The target is a phasin domain-containing protein from Alphaproteobacteria.

Target sequence: MRRSPRNTLLDAEQHRRNASAFAVRAASTTSVDEQDHFARMARTSELLAKNADWLKSIDGFLADWRPKPTTARSPG

Starting antibody Fv, with the heavy chain (HC) and light chain (LC) each numbered sequentially: VH: QVQLQQSGPELEKPGASVKISCKASGYTSNDNAINWVKQSHGKSLEWIGLIFPDDGITSYNQKFRGKATLTVDKSSSTAYMDLLSLTSEDSAVYFCARKEPGQNSWKYWGSGTPVTVSS VL: DIELTQSPAIMSASPGEKVTMTCSASSSVEYMHWYQQKSGTSPKRWIYDTSKLSSGVPGRFSGSGSGNSYSLTISSVEAEDDATYYCQQVVDETITFGSGTKVEIK

A model of the two together, with the target as the first chain:
């Protein structure tokens, strides 16, 4: 069974922990190819953490925003 | 030939902070992390954490989270370690070190920075 | 974390003696590295990948072991071997050092 590769529902802290773990693996391997692989995974995990922060900030913005009582409709 | 030049000895009081540096020269730097270790009073070496100079990605020994903060200045090829809220337990010599490509042993070591926290 | 236990903590030897020190890991590791540190200086990589000698390391040094048990041997010690030797492992997302074996040459 495989998880979706686009699972951005993990919180930013978990993605940062993943980035940290991949960074240590990149620093610990004796293979240049594996070093490149783990370094890329660390960067990807860092980007996923930023995406999670972004999604969380959007949720906060949307929670504060609501349509005006003048019958205006939100764009769909 | 790779050289790691560390900043000089520090004497501080409890509660203070100190920032020590590790400047790299003579290396093709982008792909190798800079590791930091602590050596207390002729005791064993403890790994503090690492930082990749290219993107600043860090990893810390959990024991040193909140105590040590690692940063880099890419324009000067210098890595920094900040030690916060110093106590006498932080008195040690601190080393930076790097591996070479294709290895996970550390070939290159800085000269060490003694930090003394008076109690 | 993997703990590395070095034995003995301190040993004395006379020139020409064979000495062996050990490094025991709490969990199996693939490689062991060894560093020599003389008083007041930085560690120097001495043996890496368990058995490979760093450049300039005399042939009287050797390393061996696997899994949980590793050793460093000096076949015939010389005065310049007076130092502390540390083992290190780096393969399990953690980086740890042994407590050191101090070798004193009489």
């Amino acid at each position: 069974m495989r998880r979706s590769p686009r699972n951005t529902l993990l919180d930013a802290e978990q993605h940062r922990r993943n980035a940290s773990a991949f960074a240590v693996r990149a620093a610990s391997t004796t293979s240049v190819d594996e070093q490149d692989h783990f370094a890329r995974m660390a960067r990807t995990s860092e980007l996923l953490a930023k995406n999670a922060d972004w999604l969380k900030s959007i949720d906060g913005f949307l929670a504060d925003w609501r349509p005006k009582p003048t019958t205006a409709r939100s764009p769909g | 030939q790779v050289q790691l030049q560390q900043s000089g000895p520090e004497l501080e009081k409890p509660g203070a902070s100190v920032k020590i540096s590790c400047k790299a020269s003579g290396y093709t730097s982008n792909d190798n992390a800079i590791n930091w270790v602590k050596q207390s009073h002729g005791k064993s070496l403890e790994w503090i954490g690492l930082i990749f100079p290219d993107d600043g990605i860090t990893s810390y020994n959990q024991k040193f989270r909140g105590k040590a903060t690692l940063t880099v200045d890419k324009s000067s090829s210098t890595a920094y370690m900040d030690l916060l809220s110093l106590t006498s337990e932080d008195s040690a010599v601190y080393f930076c070190a790097r591996k070479e490509p294709g290895q996970n042993s550390w070939k290159y070591w800085g000269s060490g920075t003694p930090v003394t926290v008076s109690s | 974390d993997i703990e590395l236990t070095q034995s003995p903590a301190i040993m004395s030897a006379s020139p020409g003696e064979k000495v062996t020190m050990t490094c025991s890991a709490s969990s199996s590791v693939e490689y062991m590295h060894w560093y020599q540190q003389k008083s007041g200086t930085s560690p120097k990589r001495w043996i890496y990948d368990t058995s490979k000698l760093s450049s300039g390391v005399p042939g009287r040094f050797s390393g061996s072991g696997s899994g949980n048990s590793y050793s460093l041997t000096i076949s015939s010690v010389e005065a310049e071997d007076d130092a502390t030797y540390y083992c290190q492992q780096v393969v399990d997302e953690t980086i740890t050092f042994g407590s050191g074996t101090k070798v004193e040459i009489k």

All structures and binding outcomes here are computational predictions, and none comes from an assay.

## Design 1

The edits are HC L50W and HC T58H, both in CDR-H2, and the predicted verdict is destabilizing for binding. Neither this design nor the starting one settles into a reliable position on the target, so contacts cannot explain the result. The starting design remains the reference, the one to beat.

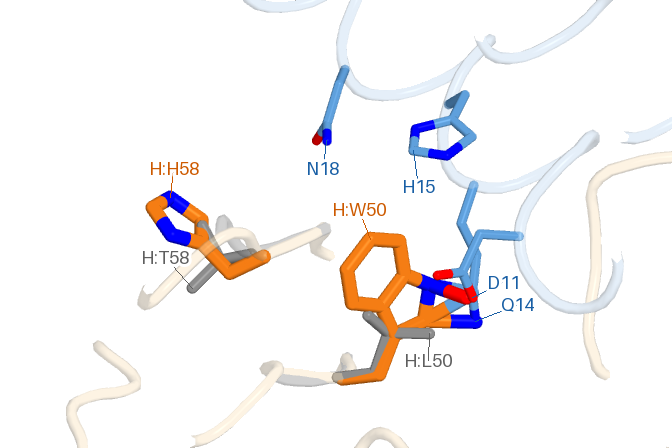
HC L50W and T58H near target D11, Q14, H15 and N18, with the old binder laid onto the new pose, old side chains in gray, new ones in orange and target residues in blue. Each close-up shows one of several predicted models, with close polar atoms joined by dashes; some don't hold up in repeat predictions, and the text doesn't count them.

## Design 2

Owing to HC S59L in CDR-H2 and HC G102M in CDR-H3, the modelled complex weakens. Both replace small residues with larger hydrophobic ones, but the binder's placement is still too uncertain to show what either does. Neither is kept.

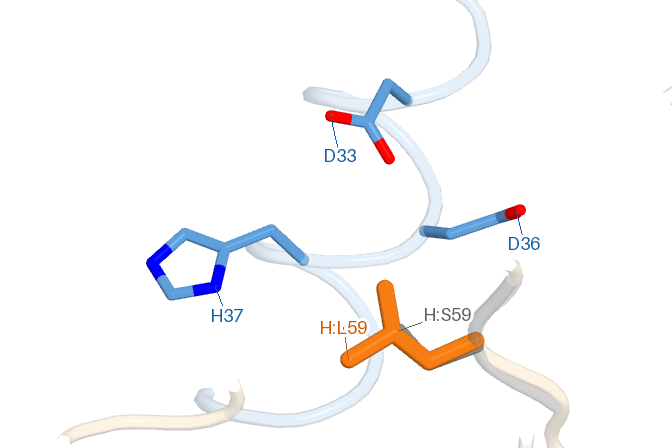
HC S59L near target D33, D36 and H37, with the old binder laid onto the new pose.

## Design 3

The variant with LC V91S and LC T94S, both in CDR-L3, is predicted to be a stronger binder. A credible pose now emerges, in which LC S91 grazes target V24 and S28, while LC S94 has no consistent partner. Smaller side chains may let the loop settle against the target helix, though the two effects cannot be separated. This becomes the reference.

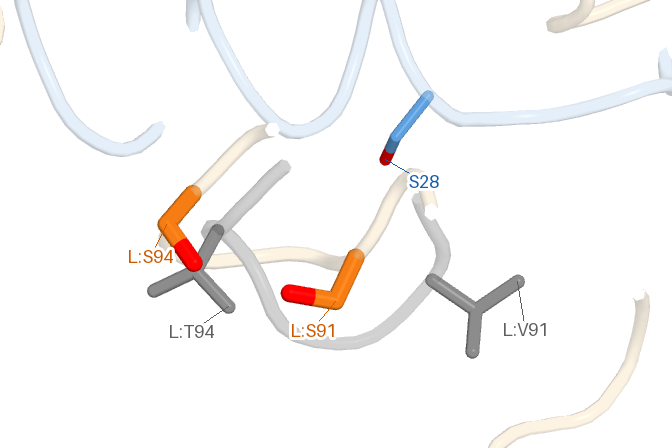
LC V91S and T94S, with target S28.

## Design 4

After HC G102I and LC E93F, the binder is expected to hold the target more loosely than the reference does. HC G102 lies lightly against target T30 and V32, and LC E93 makes no lasting contact. With the bulkier pair, the pose becomes unreliable again. Crowding at HC 102 is one possible cause, and both edits are dropped.

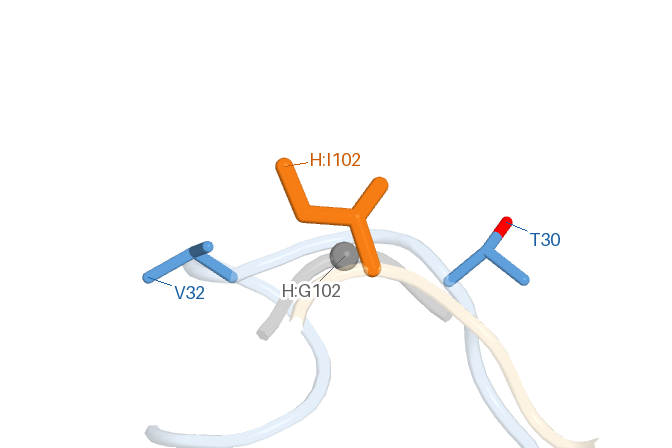
HC G102I, with target T30 and V32.

## Design 5

Carrying LC D92P in CDR-L3, the binder outperforms the reference in predicted binding. The aspartate rests against target R25 and forms a salt bridge with it. Proline gives up that charge pair but fits against both R25 and S28, and LC Y31 gains contact with target T30. Its rigid ring may hold the loop in a shape worth more than the salt bridge. This is the new reference.

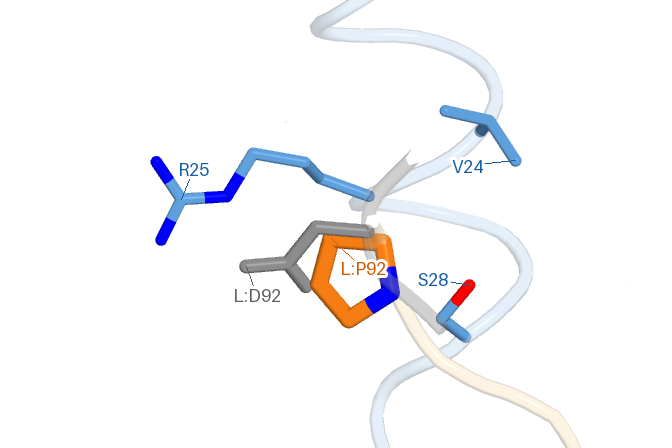
LC D92P, with target V24, R25 and S28.

## Design 6

For HC G102T alone, the computed verdict is strongly destabilizing. Glycine skims target T30, S31, V32 and Q35, whereas threonine brushes only T30 and V32. The losses spread: HC I57 leaves target A42, LC Y31 leaves target T30, and LC P92 leaves target S28. The loop probably needs glycine's small size or backbone freedom here, so glycine stays.

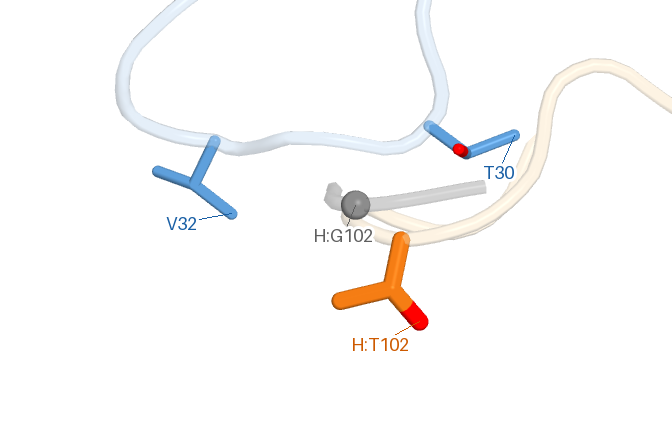
HC G102T, with target T30 and V32.

## Design 7

With HC D31T and HC N32L in CDR-H1, the predicted complex weakens. In the reference, both residues hydrogen-bond to target Q35, HC D31 through its backbone. The replacements only graze Q35. Removing the aspartate ends a like-charge encounter with target D36, but that relief apparently does not make up for the lost bonds. The reference stands.

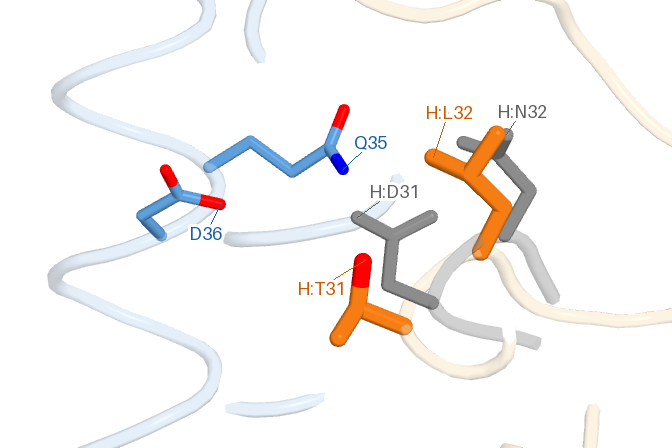
HC D31T and N32L, with target Q35 and D36.

## Design 8

The HC D55S and HC Q103I variant, modelled with the target, appears to be a weaker binder. HC D55 in CDR-H2 forms a salt bridge with target R43, which the uncharged serine scarcely reaches. In CDR-H3, isoleucine makes the same faint contact with target T29 and T30 as glutamine. The lost charge pair is the likelier cause, and neither edit is retained.

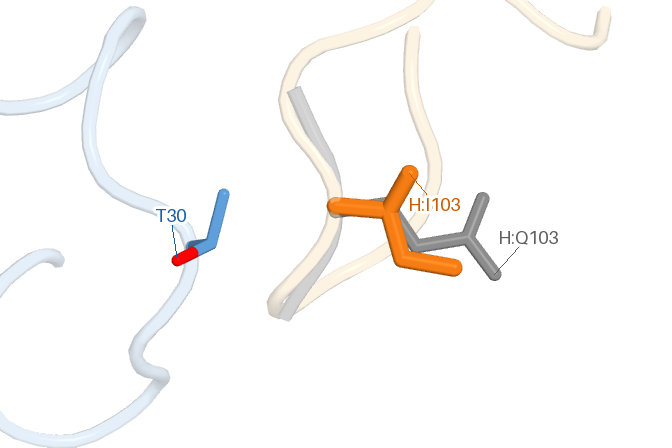
HC Q103I, with target T30.

## Design 9

After HC A33N in CDR-H1 and HC G102R, the predicted hold on the target is far looser than the reference's. The asparagine adds a faint touch on target A27, and the arginine lies against target V32. Meanwhile HC K99 loses target A27, LC Y31 loses target T30, and LC S91 loses its backbone hydrogen bond to target S28. Again, a side chain at HC 102 seems to disturb contacts on both chains. The pair is discarded.

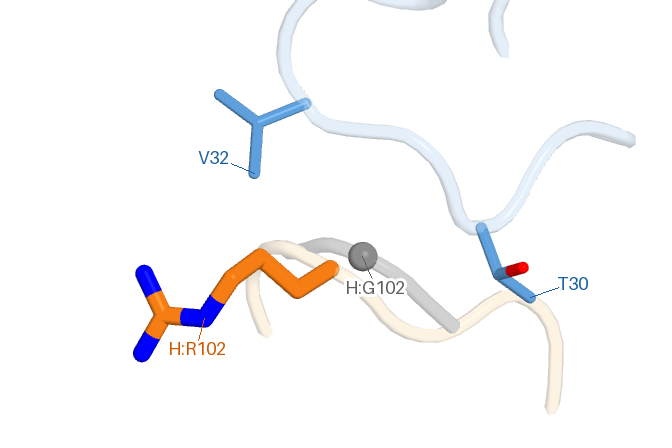
HC G102R, with target T30 and V32.

## Design 10

This binder carries HC S59M and falls far short of the reference in predicted binding. The serine nestles against target S20, hydrogen-bonding to both its side chain and its backbone. Methionine is longer and has no hydroxyl, and with it the binder no longer docks convincingly. The site seems to need a small polar residue, so serine is kept.

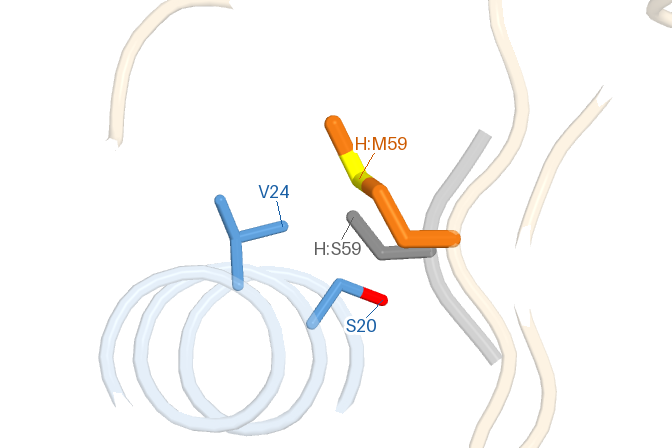
HC S59M, with target S20 and V24.

## Design 11

The edits are HC F52I and HC D55E in CDR-H2, and together they are predicted to stabilize binding. Isoleucine covers target A23, as phenylalanine does. Where aspartate pairs with target R43, the longer glutamate lies along target R43 and E46 and reaches a salt bridge with target K50.

Backbone hydrogen bonds also appear from HC T58 to target S20 and from HC G102 to target Q35, while HC N32 loses its bond to Q35. The extra reach plausibly helps, though neither edit is tested alone. Both enter the reference.

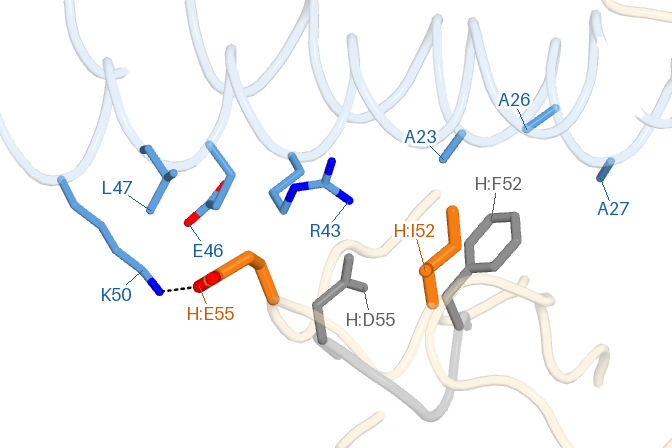
HC F52I and D55E, with target A23, A26, A27, R43, E46, L47 and K50.

## Design 12

Owing to HC K99R and HC Q103L in CDR-H3, the modelled complex strengthens. Lysine touches target A27 and hydrogen-bonds to target Q35; arginine keeps the bond and rests against Q35 instead of A27. HC 103 trades faint contact with target T29 and T30 for a backbone hydrogen bond to Q35, which suggests a shift in the loop more than a hydrophobic gain. Elsewhere, HC E55 gains target L47 and HC L50 loses target V24. Both edits carry forward in the new reference.

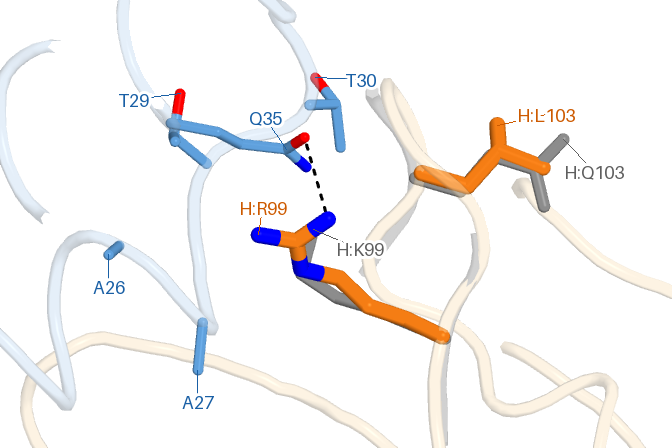
HC K99R and Q103L, with target A26, A27, T29, T30 and Q35.

## Design 13

The variant with HC L50V and LC Y31N is predicted to be a much weaker binder. Valine brushes target A23 and A27 just as leucine does. In CDR-L1, however, asparagine fails to replace the tyrosine ring's contact with target T30, and HC E55 slips off target E46 and L47. New hydrogen bonds to the target backbone, from HC S59 and HC R99, do not compensate. The missing ring is a plausible cause, and the reference is unchanged.

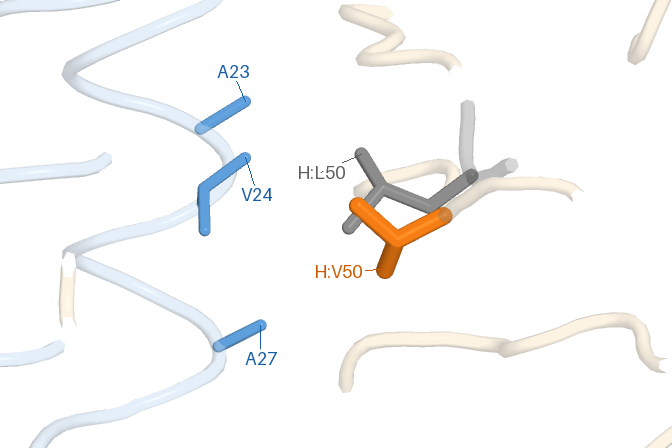
HC L50V, with target A23, V24 and A27.

## Design 14

After HC E55D and LC S91T, the binder is expected to grip more loosely than the reference. Threonine preserves the backbone hydrogen bond to target S28, and HC L50 regains target V24. HC E55 now bridges both target R43 and K50 and lies against target E46 and L47, whereas the shorter aspartate keeps only R43. With the charge unchanged, length seems to be what matters. Neither edit is adopted.

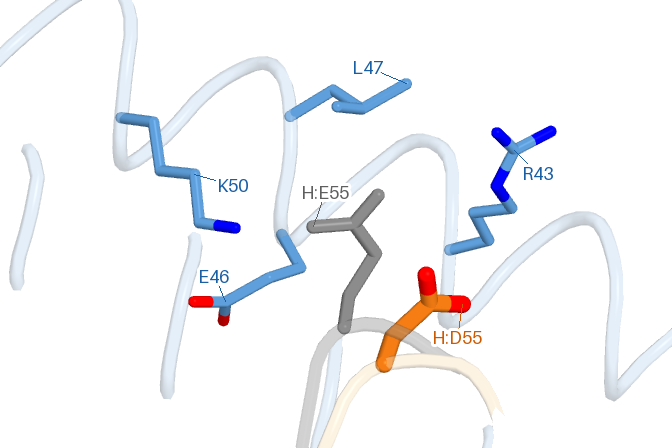
HC E55D, with target R43, E46, L47 and K50.

## Design 15

Carrying HC E100D and HC L103G in CDR-H3, the binder underperforms the reference in predicted binding. HC 100 loses its light touch on target Q35. HC 103 loses its backbone bond to Q35 and only skims target T29 and T30, while HC N104 comes away from T30. Glycine could make the same backbone bond, so the loss probably reflects a changed or floppier loop. Both edits are set aside.

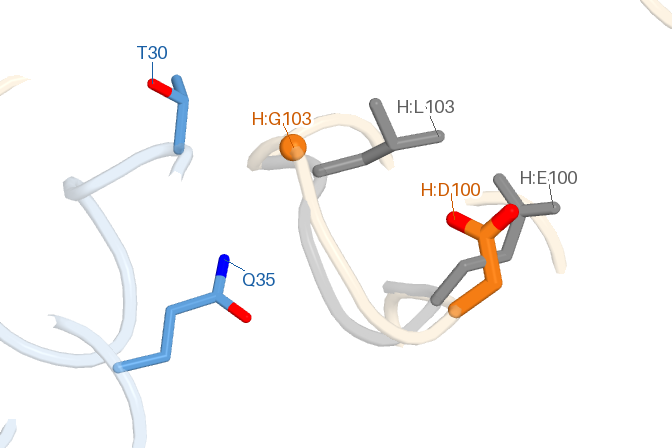
HC E100D and L103G, with target T30 and Q35.

## Design 16

For HC I52W with HC E55D, the predicted verdict is strongly destabilizing. Tryptophan extends isoleucine's contact with target A23 to target A26, A27 and Q35, and hydrogen-bonds to the A23 backbone. HC L50 and HC S59 gain contacts too.

Yet aspartate retains only the salt bridge to target R43, HC R99 no longer rests against target Q35, and HC L103 loses its bond there. The large ring may displace CDR-H3, compounding the cost of the shorter acid. The reference stays.

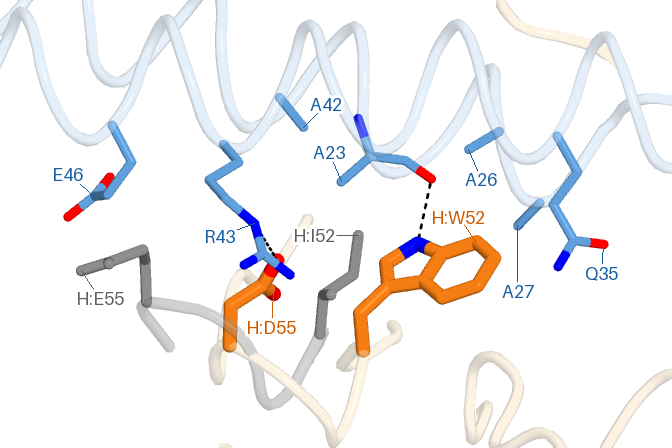
HC I52W and E55D, with target A23, A26, A27, Q35, A42, R43 and E46.

## Design 17

With HC P101Y in CDR-H3 and LC Y31W, the computed complex weakens. Proline only grazes target V32 and Q35, while the new tyrosine sits against V32 and hydrogen-bonds to target D36. Tryptophan at LC 31, though, makes only faint contact with target T30. That poorer fit, or the loss of proline's rigidity, may outweigh the gains. Neither edit is kept.

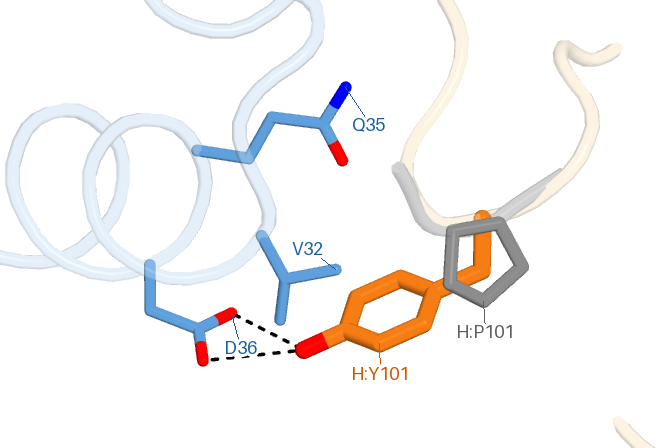
HC P101Y, with target V32, Q35 and D36.

## What the target wants

The best overall is design 12, which combines HC F52I, D55E, K99R and Q103L with LC V91S, D92P and T94S. It is predicted to bind far better than the starting design, through a confidently modelled interface.

Final sequence: VH: QVQLQQSGPELEKPGASVKISCKASGYTSNDNAINWVKQSHGKSLEWIGLIIPDEGITSYNQKFRGKATLTVDKSSSTAYMDLLSLTSEDSAVYFCARREPGLNSWKYWGSGTPVTVSS VL: DIELTQSPAIMSASPGEKVTMTCSASSSVEYMHWYQQKSGTSPKRWIYDTSKLSSGVPGRFSGSGSGNSYSLTISSVEAEDDATYYCQQVSPESITFGSGTKVEIK

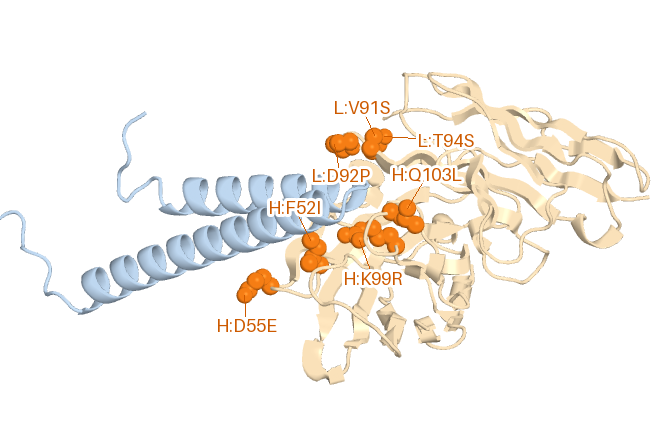
The whole final complex, with the target in pale blue, the binder in pale orange and the side chains that differ from the start as orange spheres.

In CDR-H2, the predictions favor a long acidic side chain at HC 55 to reach target R43 and K50, and a small hydroxyl at HC 59 for target S20, supported by the HC T58 backbone. Isoleucine at HC 52 covers target A23, and another at HC 57 spans target A19, A42, R43 and E46.

In CDR-H3, they favor a loop that surrounds target Q35 with hydrogen bonds, from HC R99 and the backbones of HC G102 and L103, while HC N104 holds target S28 and T30. On the light chain, they favor compact residues around target R25 and S28, namely LC V90, S91 and P92, and a tyrosine at LC 31 against target T30.

The predictions argue against replacing glycine at HC 102, putting long hydrophobic residues at HC 59, or shortening or neutralizing the acid at HC 55. Designs that replace LC Y31 or put tryptophan at HC 52 also fare worse, although those edits always come with another. New local contacts are a poor guide here when they come at the cost of those at target Q35, T30 or K50.